Designing a minibinder against RepA

The target is replication protein RepA from the TACK group of archaea, possibly just one domain of it. Its site combines a face of beta strands, a helix and neighboring loops. The binder has 85 residues and three helices.

Target sequence: MRISVISEIYPGQKALLIGIVVQSLENYIIVDDGTGKARVYSDQASKFRPKTPVLVAGMVRSAEEGMREIEAEAVVDVSGISLKDLSEVRVLMAKVYDIEREMMRRDVR

Starting binder: EEEEEEAKAFQIIFEFISKRLDRVLKRKKRKDDPDEMKEYKEQVDEIMDSLYKIKDRARSQGNFYLAEFLEFLLEDLKRLKKYLK

Predicted structure:
Amino acid sequence: MRISVISEIYPGQKALLIGIVVQSLENYIIVDDGTGKARVYSDQASKFRPKTPVLVAGMVRSAEEGMREIEAEAVVDVSGISLKDLSEVRVLMAKVYDIEREMMRRDVR
Amino acid sequence: EEEEEEAKAFQIIFEFISKRLDRVLKRKKRKDDPDEMKEYKEQVDEIMDSLYKIKDRARSQGNFYLAEFLEFLLEDLKRLKKYLK
Repeated sequence: MRISVISEIYPGQKALLIGIVVQSLENYIIVDDGTGKARVYSDQASKFRPKTPVLVAGMVRSAEEGMREIEAEAVVDVSGISLKDLSEVRVLMAKVYDIEREMMRRDVR
Repeated sequence: EEEEEEAKAFQIIFEFISKRLDRVLKRKKRKDDPDEMKEYKEQVDEIMDSLYKIKDRARSQGNFYLAEFLEFLLEDLKRLKKYLK
């Protein structure tokens, strides 16, 4: 899975997200990737503080309006990366996703 | 320990990325417009150049987990670039 953007995820999808924690609670974090916000459920949610840049891999439970939810299989703290570099990685990964999606579309034609 | 948990989490993320790319590469390839494929190859090369720079910064800053993630991603992009030939 290449990096997904939160606004384009769908239920049943395995998603890889990169973004910033904006809220941390006991059993989930809220992650903002610039396109939207998602609730990321994790047993380790409380260890991730707000403003922490993270990578998230998991299964999308819901992507209905106002309720984007992901069951995390992994959450990785990538603190130390600059916000500029994080944003660049997110943009570059989205471009790769678009190329791979286009290649898959052409295969069915 | 915290470092062990991060390494385990990275292994899971690497498996997600590897499985996704393998599915793309196993799909039957049609003959495509060579100029379009060359354009995609150039885009991938530019992406890889940028990721190499970010990886080098991450390594120099001691962010070795991020550097390993970017190196894994660069290897997968090399495979994608060969597919675009």

All structures and effects on binding here are a prediction model's estimates, and none is measured. Each round mutates the running best, initially the starting binder, and is compared with it.

Round 1. Problem: Binder Ile13 rests on target Leu16, Ala57 and Ala74, loop Arg30 hydrogen-bonds to target Arg106's backbone, and Ile47 meets target Leu92 and Val96. What does I13E+R30I+I47T do? Solution: The variant ranks far worse, with no reliable pose. Burying glutamate in a nonpolar patch may be costly, but the mutations cannot be separated here.

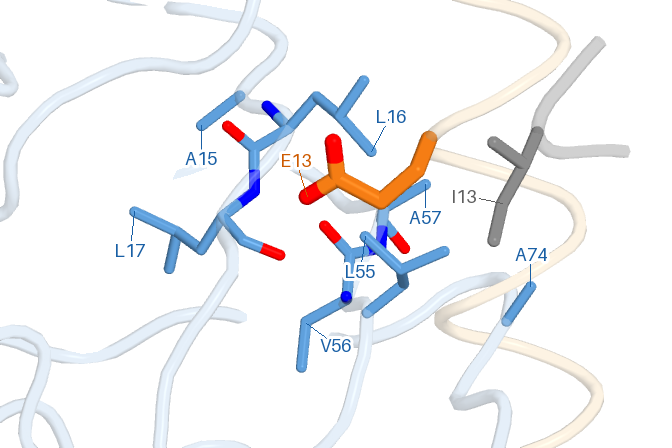
I13E near target Leu16, Ala57 and Ala74, overlaid on the earlier pose, with the old side chain gray, the new orange and target residues blue. Each close-up shows one of several predicted models, with close polar atoms joined by dashes; the text goes by what most predictions agree on, which may be fewer bonds.

Round 2. Problem: Leu66, in the binder's third helix, touches target Val78 and Ile81. How does L66F fare? Solution: The modelled interface improves, and the mutation is kept. Phe66 contacts target Ile81 and Leu86, suggesting that the larger ring fills spare hydrophobic space.

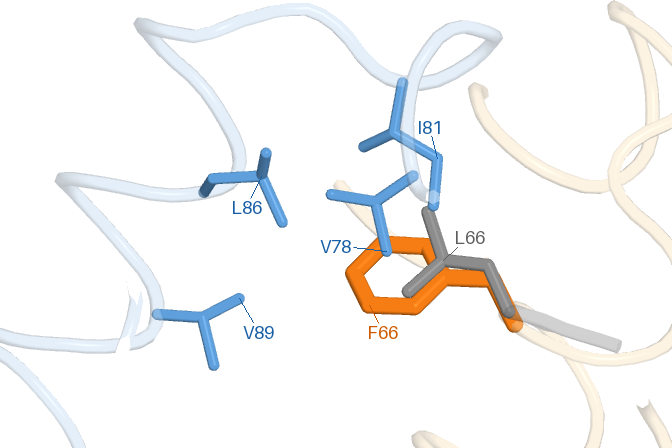
L66F with target Val78, Ile81, Leu86 and Val89.

Round 3. Problem: Binder Arg27 lies against target Asp107, while Leu80 grazes target Val96, Ile99 and Glu100. What follows from R27N+L80A? Solution: The ranking hardly moves, so the running best stays. Asn27 only brushes target Asp107, and Ala80 has no lasting contact. New packing elsewhere, including binder Leu25 on target Met103, may compensate.

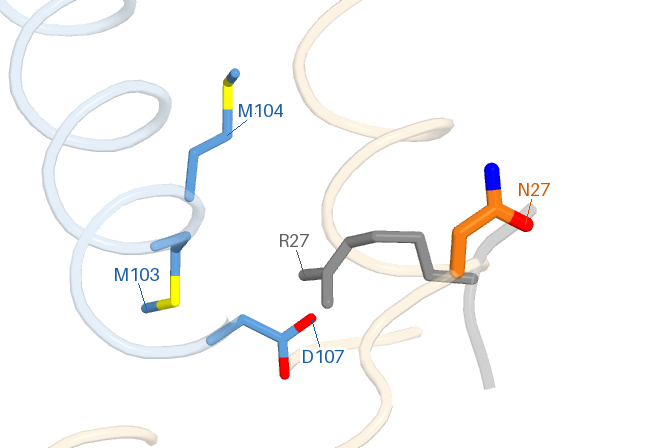
R27N with target Met103, Met104 and Asp107.

Round 4. Problem: Leu70, in the binder's third helix, sits on target Val89. What happens with L70Y? Solution: It scores far below the running best, and the model cannot place the binder confidently. Tyrosine may be too bulky here, or its hydroxyl may lack a partner.

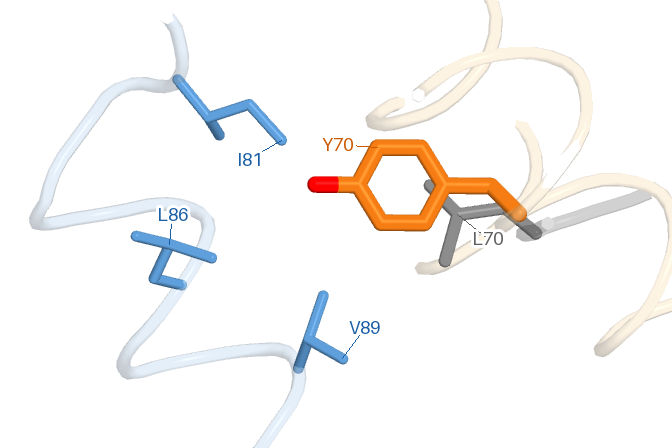
L70Y with target Ile81, Leu86 and Val89.

Round 5. Problem: Binder Ile54 lies along Asp85, Glu88 and Val89 of the target helix, and loop Asn63 touches target Gly80 and Ile81. Where does I54N+N63Q rank? Solution: Predicted binding is weaker, and both mutations are dropped. Gln63 preserves its predecessor's contacts, including a hydrogen bond to target Gly80's backbone, whereas Asn54 retains only Val89. Lost nonpolar packing is the likelier cause, though it is not isolated.

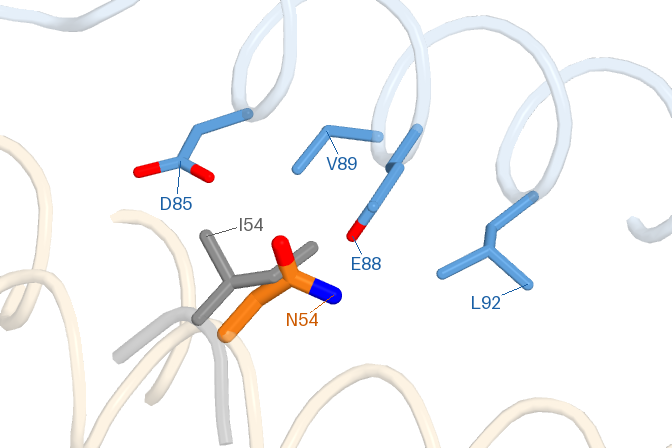
I54N with target Asp85, Glu88, Val89 and Leu92.

Round 6. Problem: In the binder's first helix, Phe16 covers target Lys14, Ala57, Gly58 and Glu73, while Arg20 skims target Met1, Glu100 and their neighbors. What does F16W+R20D change? Solution: The modelled interaction gets stronger, and both are carried forward. Trp16 adds target Met1 and Ala15 and hydrogen-bonds to Glu73. Asp20 hydrogen-bonds to target Met1's backbone, although it approaches the similarly charged Glu100. The broader ring plausibly suits this shallow surface, but either mutation could contribute.

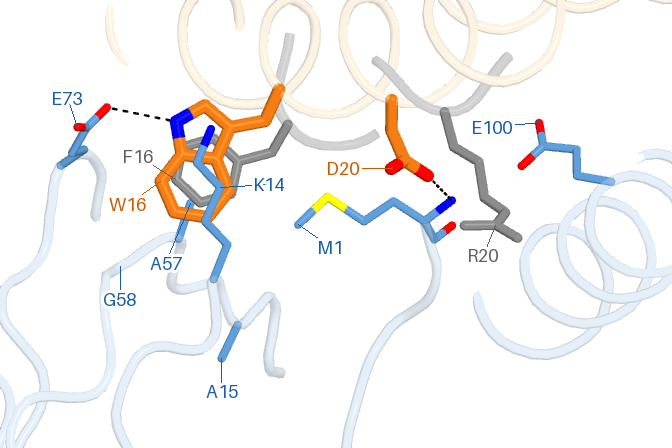
F16W+R20D with target Met1, Lys14, Ala15, Ala57, Gly58, Glu73 and Glu100.

Round 7. Problem: Leu84, near the binder's end, touches target Met103. What is the effect of L84A? Solution: Predicted binding is essentially unchanged, and leucine stays. Ala84 still reaches target Met103, so a small nonpolar group seems sufficient.

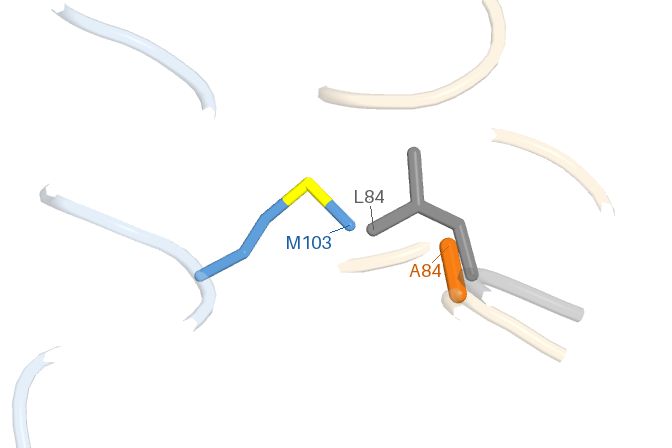
L84A with target Met103.

Round 8. Problem: In the binder's third helix, Leu73 barely reaches target Met93, and Leu80 brushes target Val96 and Glu100. How does L73M+L80Q compare? Solution: The pair ranks worse and is discarded. Met73 meets target Ile3 and Met93, and Gln80 hydrogen-bonds to target Glu100. These gains do not explain the result; perhaps burying a polar amide costs more than its bond returns.

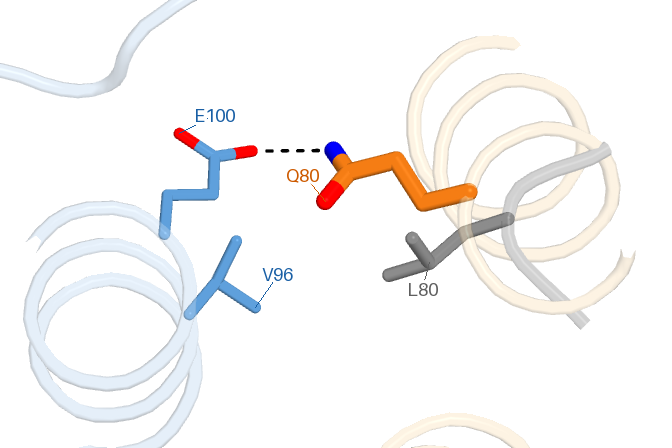
L80Q with target Val96 and Glu100.

Round 9. Problem: Binder Trp16 spreads across the target strands around Ala57 and Gly58 and hydrogen-bonds to Glu73. What comes of W16D? Solution: The modelled interface deteriorates, so tryptophan remains. Asp16 forms a salt bridge with target Lys14 and still touches Met1, but sits near the negative Glu73. The ion pair apparently cannot replace the ring's broad packing.

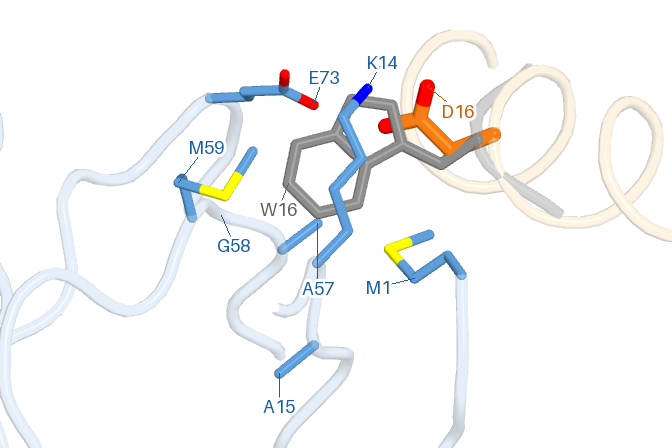
W16D with target Lys14, Ala57, Gly58 and Glu73.

Round 10. Problem: Lys28, in the loop after the binder's first helix, has no persistent target contact. What does K28Y do? Solution: It scores above the running best and replaces it. Tyr28 lies against target Met103, probably extending the interface through the favorable pairing of an aromatic ring with methionine.

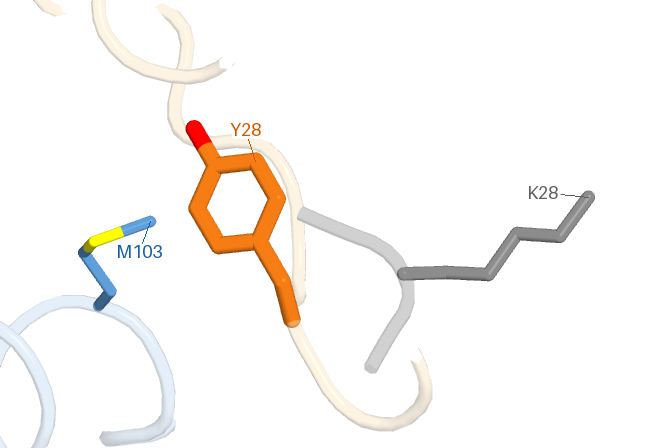
K28Y with target Met103, the old binder overlaid on the new pose.

Round 11. Problem: Ile47, in the binder's second helix, contacts target Leu92, Lys95 and Val96. How does I47T fare alone? Solution: It ranks about level and is not adopted. Thr47 retains only target Leu92, but its similar branched shape may suffice. This mutation alone therefore seems unlikely to explain round 1.

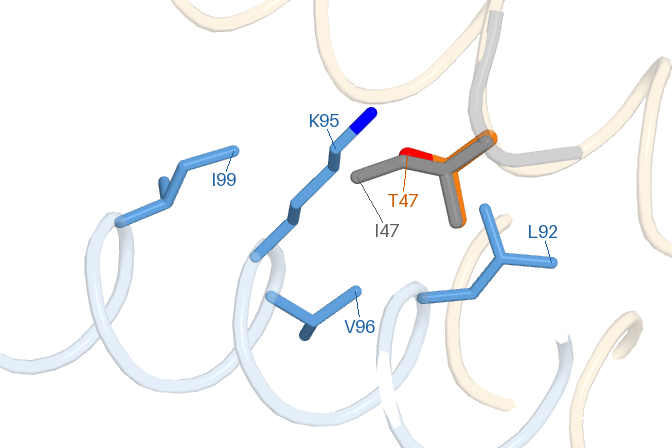
I47T with target Leu92, Lys95, Val96 and Ile99.

Round 12. Problem: Binder Leu84 still rests on target Met103. What happens with L84D? Solution: The modelled interaction gets weaker, and the running best stands. Asp84 makes no stable target contact. Since alanine was tolerated, the charge probably matters more than the smaller size.

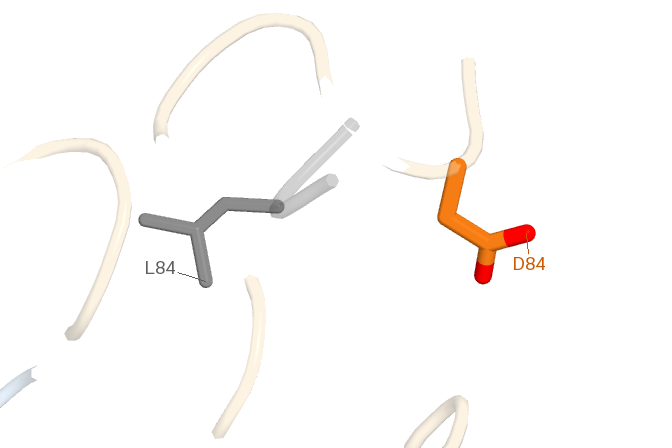
L84D, the old binder overlaid on the new pose, with no target residue near enough to draw.

Round 13. Problem: Binder Glu6 grazes target Val76 and Asp77, and Ile13 sits on target Leu16, Leu55, Ala57 and Ala74. What is the result of E6L+I13S? Solution: The ranking holds steady, and neither is kept. Ser13 touches only target Leu16, while Leu6 gains Val76 and Ile81, possibly offsetting the loss. A small neutral residue at 13 is thus tolerated, at least alongside Leu6.

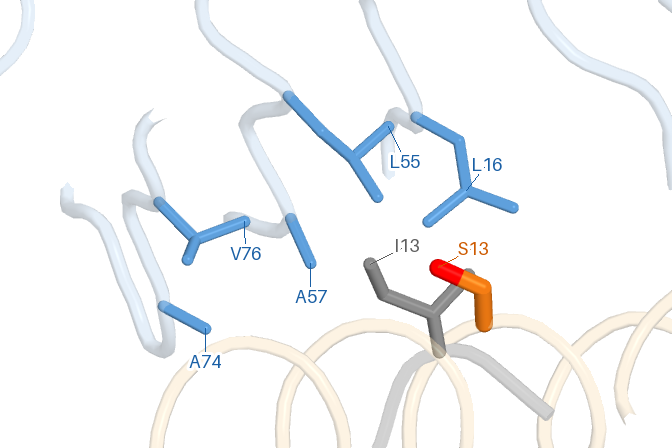
I13S with target Leu16, Leu55, Ala57, Ala74 and Val76.

Round 14. Problem: Binder Leu73 now lacks a consistent target contact. What does L73M do by itself? Solution: It scores about the same, so leucine stays. Met73 reaches target Met93, evidently to little effect. This points to L80Q as the likelier liability in round 8.

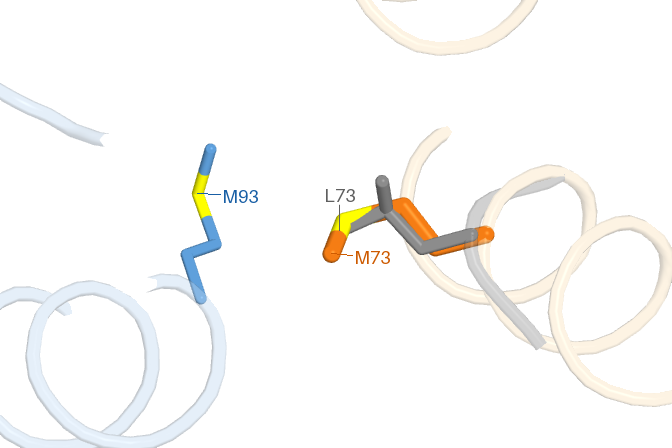
L73M with target Met93.

Round 15. Problem: Binder Leu80 now leans on target Met103. Where does L80K land? Solution: Predicted binding is much weaker, and the mutation is dropped. Lys80 finds no steady partner, despite target Glu100 nearby. Taken with the alanine and glutamine variants, this suggests that the position tolerates shrinking better than a long polar or charged side chain.

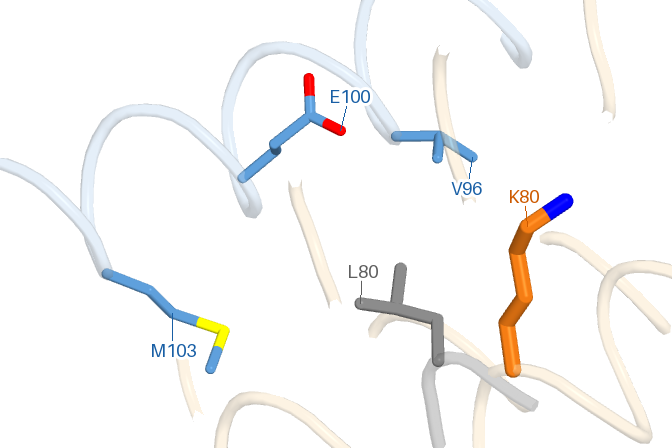
L80K with target Val96, Glu100 and Met103.

Round 16. Problem: Binder Lys8 and Tyr65 have no regular target contacts, and Ala9 skims target Ala74, Val75 and Val76. What does K8R+A9F+Y65F bring? Solution: The modelled interface improves, and all three are kept. The pose shifts, with Phe9 covering target Leu16, Leu55, Ala57, Ala74 and Val76, and Phe65 meeting target Leu55, Val76 and Val78. Arg8 only brushes target Glu73 and Ala74. The rings plausibly bury the hydrophobic strand face together, although no mutation can be credited alone.

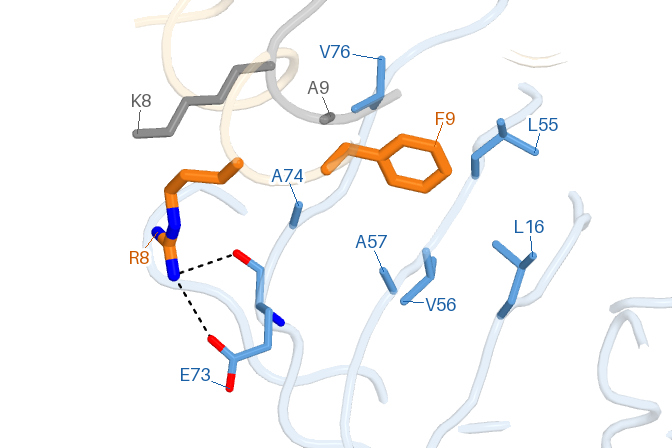
A9F+K8R with target Leu16, Leu55, Ala57, Glu73, Ala74 and Val76.

Round 17. Problem: Binder Glu5 touches target Ala74 and hydrogen-bonds to Val75's backbone, Arg27 contacts target Met104, and Arg57 forms a salt bridge with target Asp85. How does E5Y+R27Y+R57Y compare? Solution: The variant ranks worse and is set aside. Tyr5 trades the backbone bond for one to target Asp43 and touches Gln44 and Ala74, while Tyr27 and Tyr57 scarcely reach their former partners. The lost salt bridge may matter, but the effects are entangled.

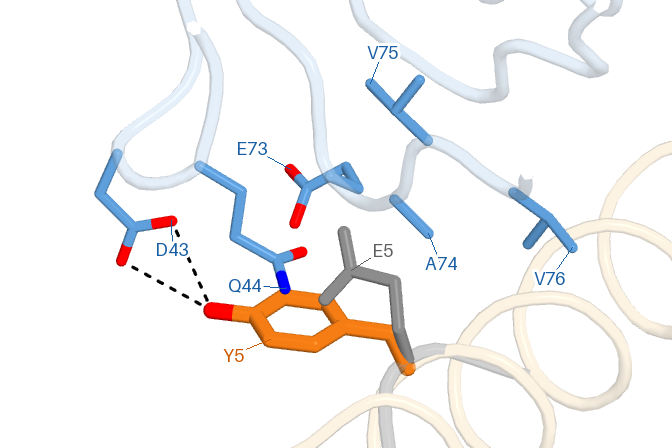
E5Y with target Asp43, Gln44, Ala74 and Val75.

The overall best is the round 16 design, carrying K8R+A9F+F16W+R20D+K28Y+Y65F+L66F. It ranks far better than the start, and its interface is predicted with confidence.

Final binder: EEEEEEARFFQIIFEWISKDLDRVLKRYKRKDDPDEMKEYKEQVDEIMDSLYKIKDRARSQGNFFFAEFLEFLLEDLKRLKKYLK

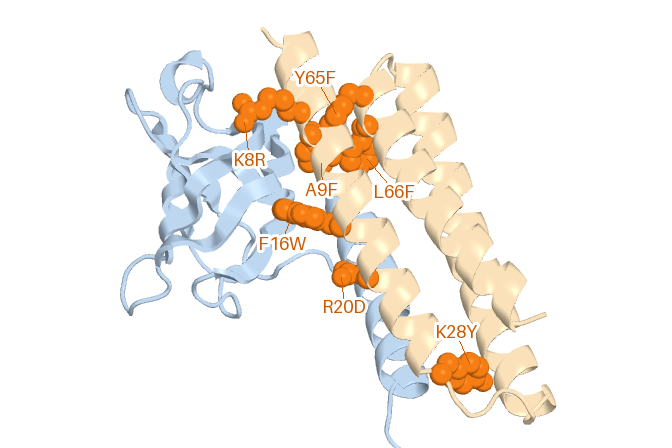
The final complex, with the target pale blue, the binder pale orange and side chains that differ from the start as orange spheres.

The predictions favor broad nonpolar coverage of both parts of the site. On the target strands, that means aromatic rings at binder positions 9 and 65, around target Leu55 and Val76, and at 16, over target Ala57 and Gly58. Binder Phe66 links this patch to target Ile81, Leu86 and Val89. Along the target helix, the favored design places Ile54 and Leu70 on target Val89, and Tyr28, Leu80 and Leu84 on target Met103. At the margins, it retains binder Arg57's salt bridge to target Asp85 and Glu5's hydrogen bond to target Val75's backbone, though neither is tested alone.

The predictions tolerate threonine at binder position 47, methionine at 73 and alanine at 84. They disfavor tyrosine at 70, aspartate at 16 or 84, and lysine at 80. Less certainly, because the evidence comes from combined mutations, they argue against glutamate at 13, asparagine at 54 and glutamine at 80.